# A minibinder against an alcohol dehydrogenase-like N-terminal domain

Target, from a bilaterian alcohol dehydrogenase-like N-terminal domain-containing protein: MLGRTMRAILIKEFGDASVCKLVKDVSIPEIQSKELLIRVHAAGVNPVDTYIRSGTYSRRPNLPYIPGLDSGGVVEKVGQDVKNFKAGDRVFTVNTVTGSYADYCVARSDFTFHLPANVSFEEASGLGLPYFTAYRALFIK

Starting binder, 66 residues: GFDHYEGTVPAGEGVGIEKGIYDRIRELYQRAKEDDLDSEIIDARLSIKIEEDSDTVRLAVLLRPR

Modelled complex:
Amino acid sequence: MLGRTMRAILIKEFGDASVCKLVKDVSIPEIQSKELLIRVHAAGVNPVDTYIRSGTYSRRPNLPYIPGLDSGGVVEKVGQDVKNFKAGDRVFTVNTVTGSYADYCVARSDFTFHLPANVSFEEASGLGLPYFTAYRALFIK
Amino acid sequence: GFDHYEGTVPAGEGVGIEKGIYDRIRELYQRAKEDDLDSEIIDARLSIKIEEDSDTVRLAVLLRPR
């Protein structure tokens, strides 16, 4: 785990959609005692992702950053204080600590939930907004 | 349940990944309309996954009609 790399969508400057680049050598993040490392199967695509990327959101991340606030995936590793999850658990997360547009992301255990066996990772991630309305709202300047 | 539409988006090919995702969402939605889905879609879930064997991103669009 330590020193291993992953693929991620990396943003190095605020701007339009062209600033999102796939990078293949991003370090897999470390986790703290109450955190989980999630192997991402589905990264939710939300309207706020474009606001943050454009630099118009009220809170601006430090550059460079990996976008994405939601995930569905499988627990890869748990911090030493995590009691309610274990490696192999199917989960979904909100408000991830590191961006979810990546092979792995970090989530707090208290913002992570077990995913029922009959619910797909894609179903558990993303906003429940009408597709076309969200599209127009996000990209009308 | 959701009707499930998937496609791939090339990553890092001169066009930002987010724009590719956006354009592909539009294309997948048009395919759903060709399947005679009611325009009263009440729920949509959008997600991506970086594909392991290529420089592509898998996009999933899940639509729930009334």

The site centres on an exposed strand edge, where target A43 and V45 form backbone hydrogen bonds with strand 2 of the binder. On one side, binder helix 1 meets target I9, A17, C20, T50 and R53. On the other, the binder's sheet rests against a helix carrying target E122 and E123.

Every structure and every reported effect comes from computer prediction rather than measurement. Each variant is made from the best design so far and compared with it. Residues belong to the binder unless labelled as the target's.

## Strand 2 and helix 1

For the R45->L variant, the predicted interface is weaker. R45, on strand 2, hydrogen-bonds to the backbone of target E123. A leucine side chain cannot donate that bond, which may be why the variant has no reliable placement on the target.

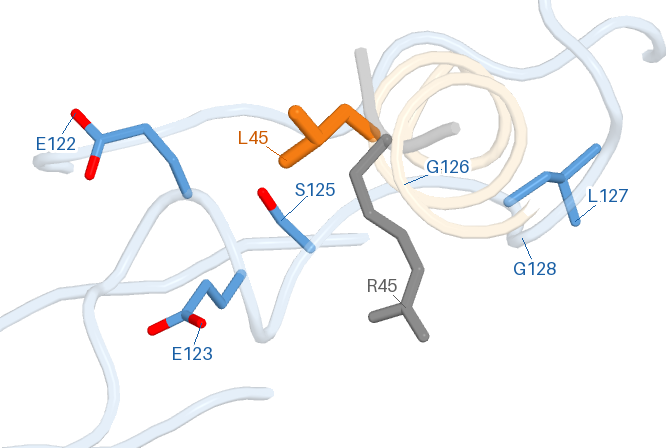
R45->L laid onto the earlier pose near target E123 and L127, with the old side chain gray, the new one orange and target residues blue. The close-ups each come from a single predicted structure, whose polar contacts are dashed; the text counts only contacts that most of the models share.

With I25->L, the binder is expected to bind about as readily as before. I25, in helix 1, has no steady contact, whereas leucine rests on target V45. R26 and Y29 gain contacts around target L138 and F139, but Y22 loses target Y135 and L46 loses target Y131. These changes may cancel out, and I25 stays.

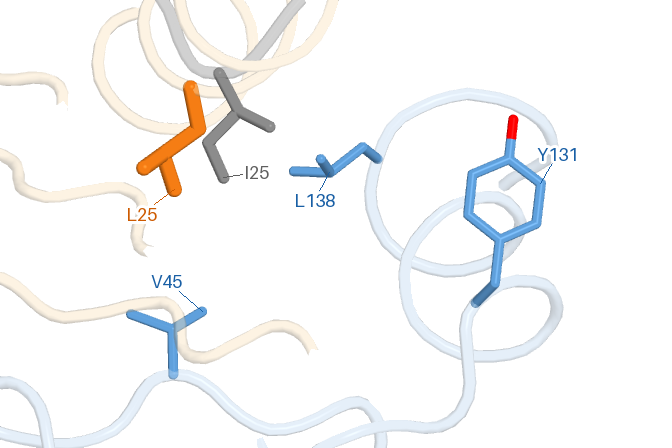
I25->L beside target V45, Y131 and L138.

In the S47->K variant, modelled binding is diminished. The small serine sits against target A42, within the paired strands. Lysine probably needs more room than this spot offers, and the binder's position becomes uncertain.

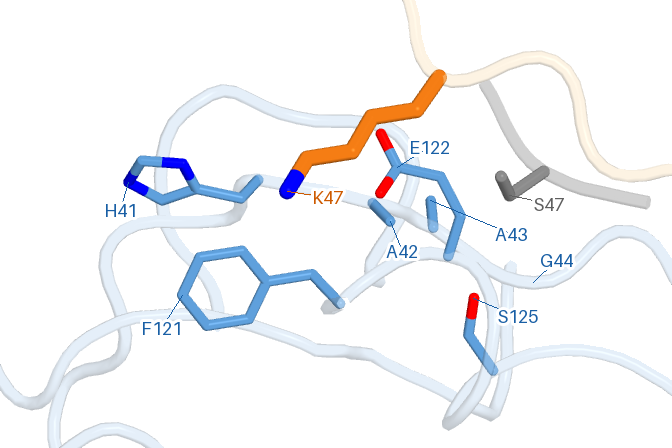
S47->K laid onto the earlier pose near target H41, A42 and E122.

For this binder, I17->V is predicted to be roughly neutral. I17, in helix 1, lies against target I9 and C20. The shorter valine loses the packing with target C20 but keeps the backbone bond to it and the contact with target I9, which appears to suffice. I17 stays.

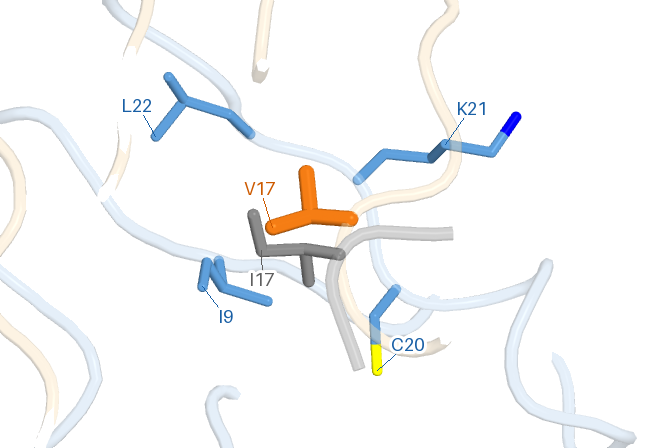
I17->V among target I9, C20, K21 and L22.

## The sheet and its contacts

In the K49->D variant, computed recognition is poorer than in the best design so far. K49 lies against target H41, and the variant finds no dependable pose. Aspartate both shortens the side chain and reverses its charge, so either change could be responsible.

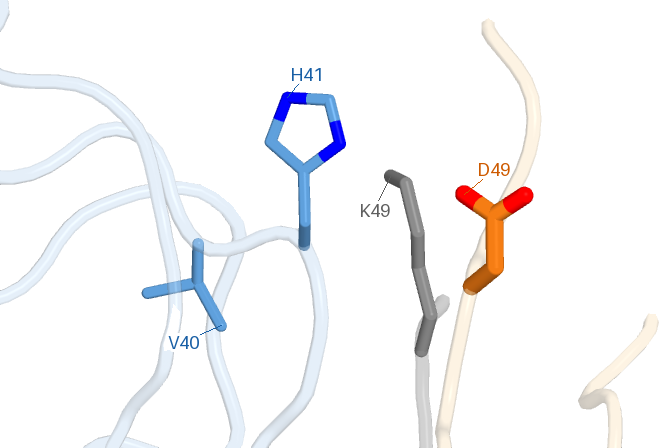
K49->D laid onto the earlier pose beside target V40 and H41.

For the variant combining D43->N, I48->G and E51->I, the predicted interface is weaker. Along strand 2, D43 only grazes the target and E51 has a backbone hydrogen bond to target R7. I48 pairs with target A43 and nestles against target V45 and Y101. Glycine removes that side chain and suits strands poorly, making it a plausible but unproven cause of the unresolved pose.

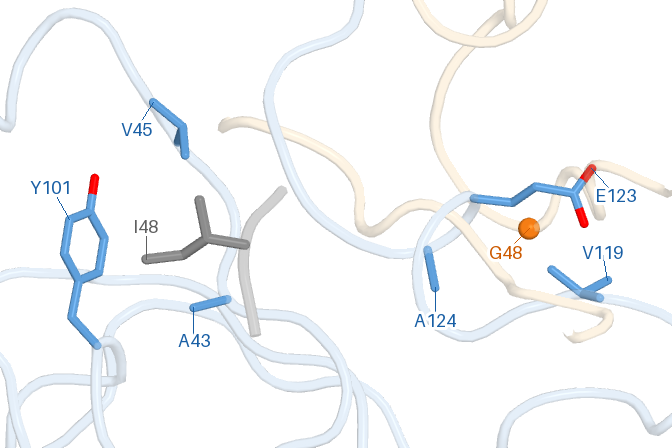
I48->G laid onto the earlier pose near target A43, V45 and Y101.

With L62->Q, the binder is expected to bind less readily. L62, on strand 3, rests on target E122 and E123, whose side chains offer nonpolar carbons beneath their charged tips. Polar glutamine may cover these less well, and no clear binding mode emerges.

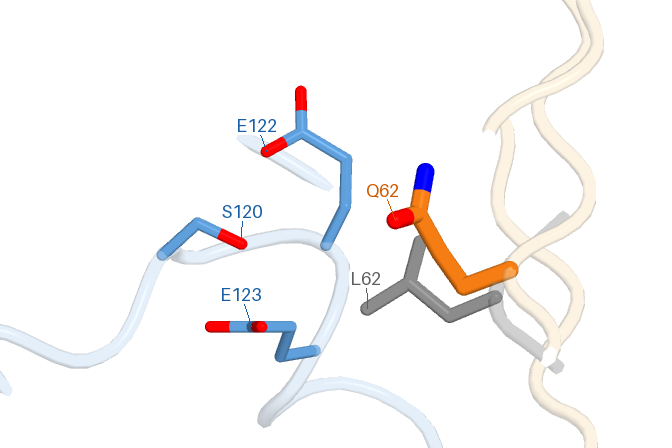
L62->Q beside target S120, E122 and E123.

In the I50->R variant, modelled binding is diminished. I50, on strand 2, fills a largely nonpolar patch formed by target R7, A8, L22 and A102. Arginine brings length and a positive charge near target R7, a likely reason the binder no longer settles there.

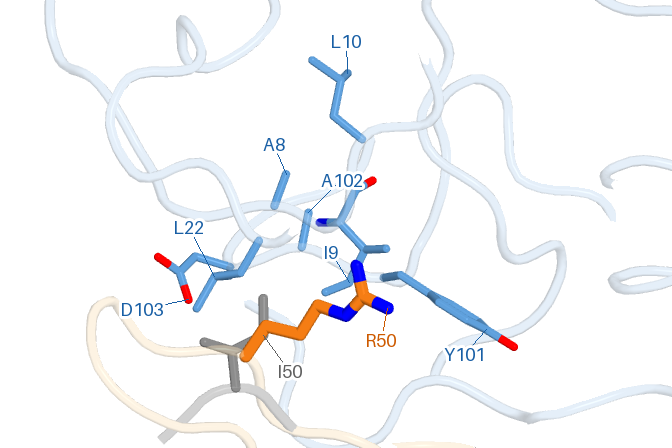
I50->R laid onto the earlier pose near target A8, L22 and A102.

For this binder, R45->F is predicted to hinder binding. Like leucine, phenylalanine cannot replace the hydrogen bond to the backbone of target E123, and the pose is again uncertain. Hydrophobic bulk seems a poor substitute for arginine here.

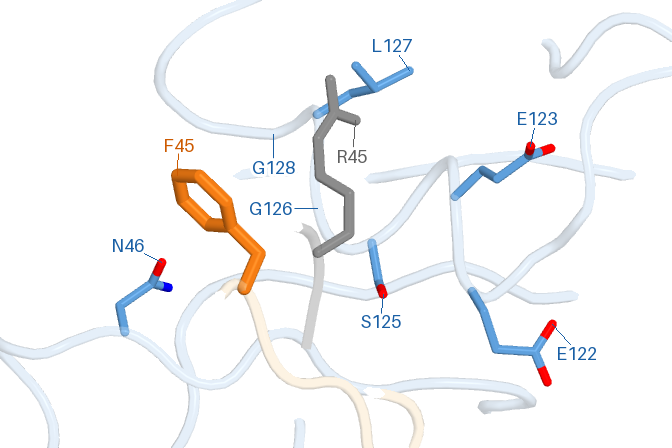
R45->F near target E123, S125 and L127.

In the variant with K49->A, I50->M and D55->T, computed recognition is poorer. The swaps alter the residue against target H41, the one filling the patch at target A8 and L22, and the partner in a salt bridge with target K24. No trustworthy pose results, and the three effects cannot be separated.

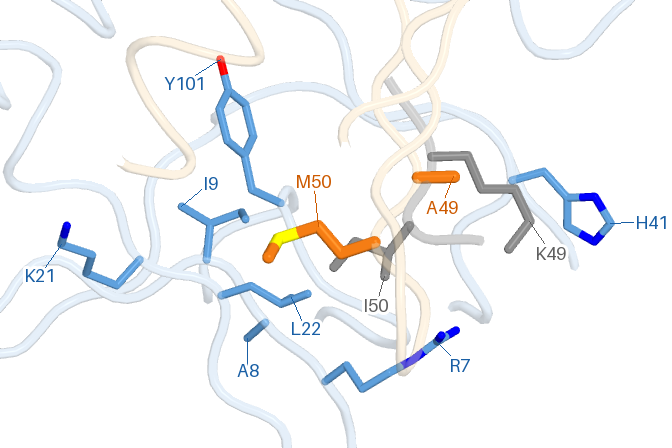
I50->M and K49->A laid onto the earlier pose near target A8, L22 and H41.

For the L62->F variant, the predicted interface is weaker. Phenylalanine keeps the position facing target E122 and E123 nonpolar, yet the binder cannot be placed reliably. Together with the glutamine result, this suggests that leucine's size and shape matter.

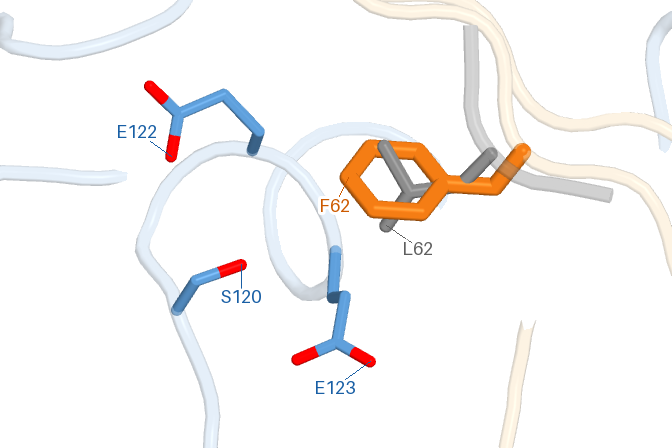
L62->F beside target S120, E122 and E123.

With D43->T, the binder is expected to bind less readily. D43 only brushes target G128 and L129, so its contacts do not explain the loss of a defined pose. The starting binder remains the best design so far.

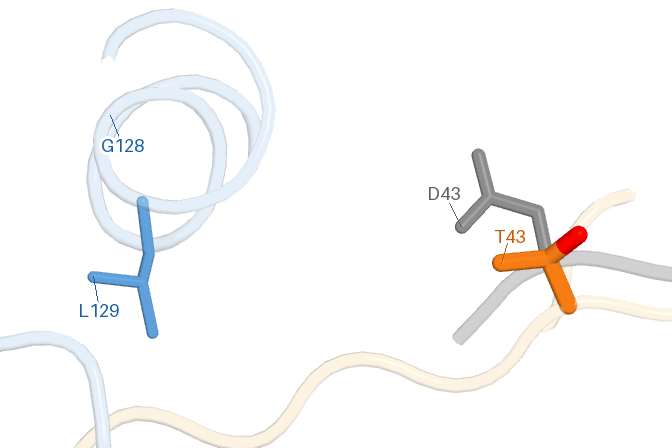
D43->T near target G128 and L129.

## The loop before helix 1

In the G16->N variant, modelled binding is greatly enhanced. G16 just skims target A17, S18 and C20, while asparagine sits against target A17. In helix 1, E18 and Y22 gain hydrogen bonds to target T50 and Y22 meets target V45, although I17 leaves target I9. The added side chain may help seat the helix. N16 is carried forward.

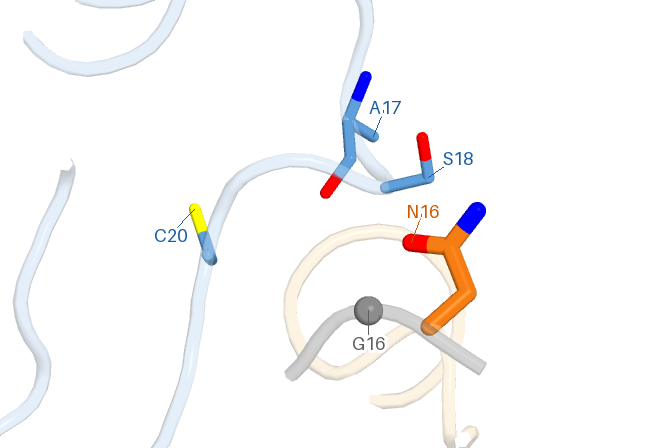
G16->N beside target A17, S18 and C20.

## The paired strand edge

For this binder, Y29->M, L46->R and E51->D together are predicted to help binding. Position 29, in helix 1, has no steady contact just before or after the swap. Positions 46 and 51 keep their backbone bonds to target V45 and R7, respectively, while E18 and Y22 trade their hydrogen bonds with target T50 for packing. The contacts do not single out a cause, and all three swaps are kept.

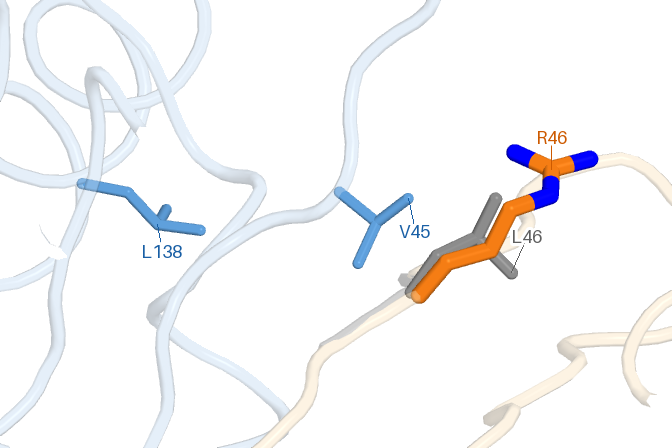
L46->R near target V45 and L138.

In the R46->G variant, computed recognition is poorer than in the best design so far. The backbone bond to target V45 survives, and I21, I25 and D38 gain contacts, but S47 comes away from target A42. Flexible glycine may loosen the paired strand. R46 stays.

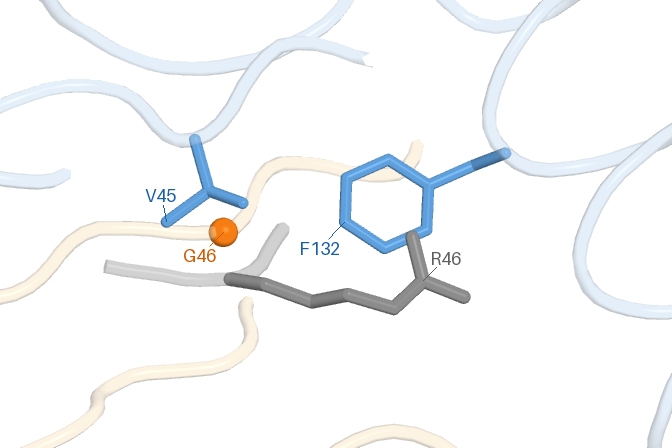
R46->G near target V45 and F132.

## The flanks and the nonpolar patch

For the D55->L variant, the predicted interface is stronger. This strand 3 position gives up its salt bridge with target K24, and leucine only grazes target I9. Elsewhere, I17 regains target I9 and H4 gains packing and a hydrogen bond with target E123, while D51 loses target R7 and L62 loses target E122 and E123. The benefit may come from this wider adjustment. L55 is carried forward.

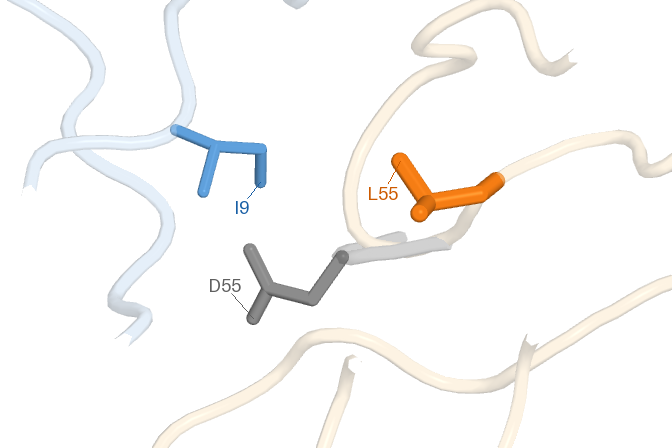
D55->L near target I9, with the old binder laid onto the new pose.

With I17->L, I48->V and I50->R, the binder is expected to bind far less readily. The three isoleucines cover much of the site's nonpolar surface, including target I9, L22, V45 and Y101, and without them no convincing pose remains. I50->R is unfavorable alone in the starting binder and probably contributes, but each swap's share is unknown.

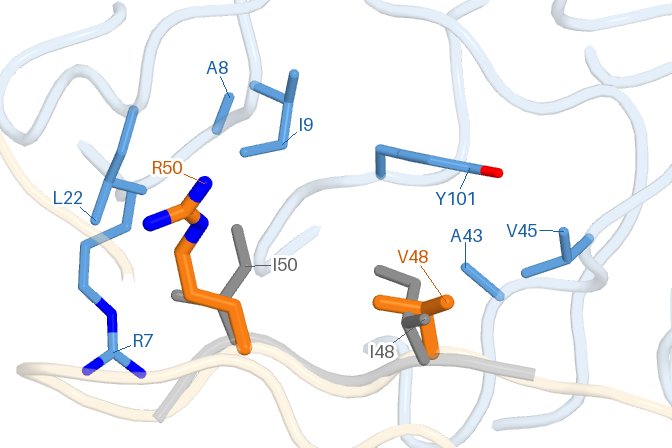
I50->R and I48->V laid onto the earlier pose near target R7, L22, V45 and Y101.

In the F2->K variant, modelled binding is diminished. F2, in the N-terminal loop, leans on target E123, whereas lysine makes no lasting contact despite its complementary charge. H4 moves its hydrogen bond from target E123 to target S120, K49 comes close to the like charge of target R7, and helix 1 loses contacts at target N46 and T50. The ring may help hold the binder in position, and F2 stays.

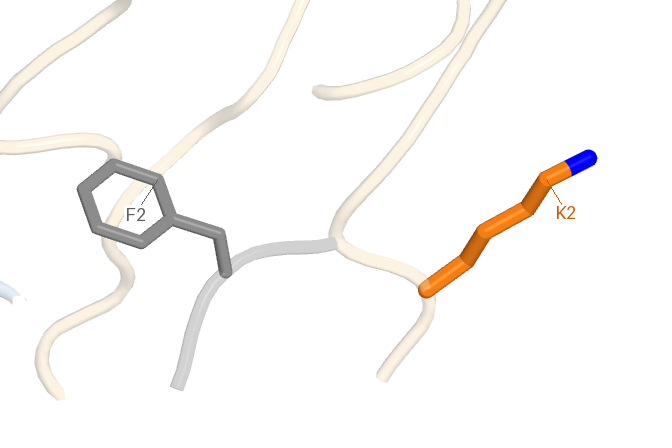
F2->K, with the old binder laid onto the new pose and no target residue near enough to draw.

## The whole interface

The best design overall carries G16->N, Y29->M, L46->R, E51->D and D55->L. It is predicted to bind far better than the start, with a confidently modelled interface.

Final sequence: GFDHYEGTVPAGEGVNIEKGIYDRIRELMQRAKEDDLDSEIIDARRSIKIDEDSLTVRLAVLLRPR

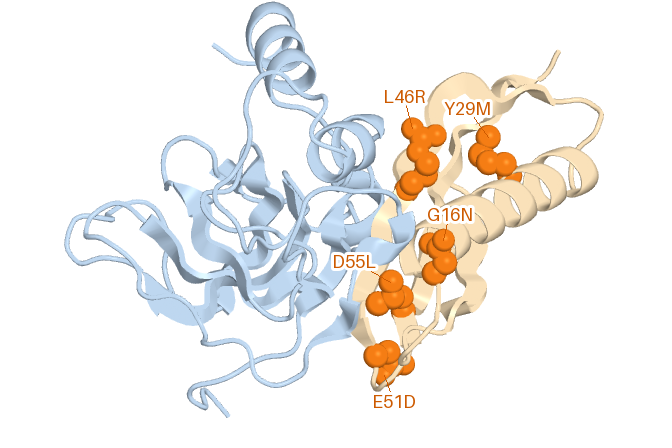
The final complex, with the target pale blue, the binder pale orange and side chains that differ from the start as orange spheres.

The predictions favor a binder that pairs with the backbone of target V45 and A43 through positions 46 and 48. Along that strand, they favor arginine at 45 to reach the backbone of target E123, a small residue at 47, lysine at 49 against target H41, and isoleucines at 48 and 50 for the nonpolar surface.

On one flank, they favor asparagine at 16 against target A17 and a branched nonpolar residue at 17, with E18 forming a salt bridge to target R53 and Y22 covering target V45 and T50. On the other, F2 and H4 meet target E123, and R58 pairs with target E122. Leucine is preferred to aspartate at 55, even at the cost of a salt bridge. L62 and D43 outrank their tested replacements, though neither has a steady contact in the final complex. M29, R46 and D51 are favored as a group.

The predictions argue against glycine in the paired strand, long positive side chains at 47 or 50, aspartate at 49, purely nonpolar side chains at 45, and lysine in place of the ring at 2.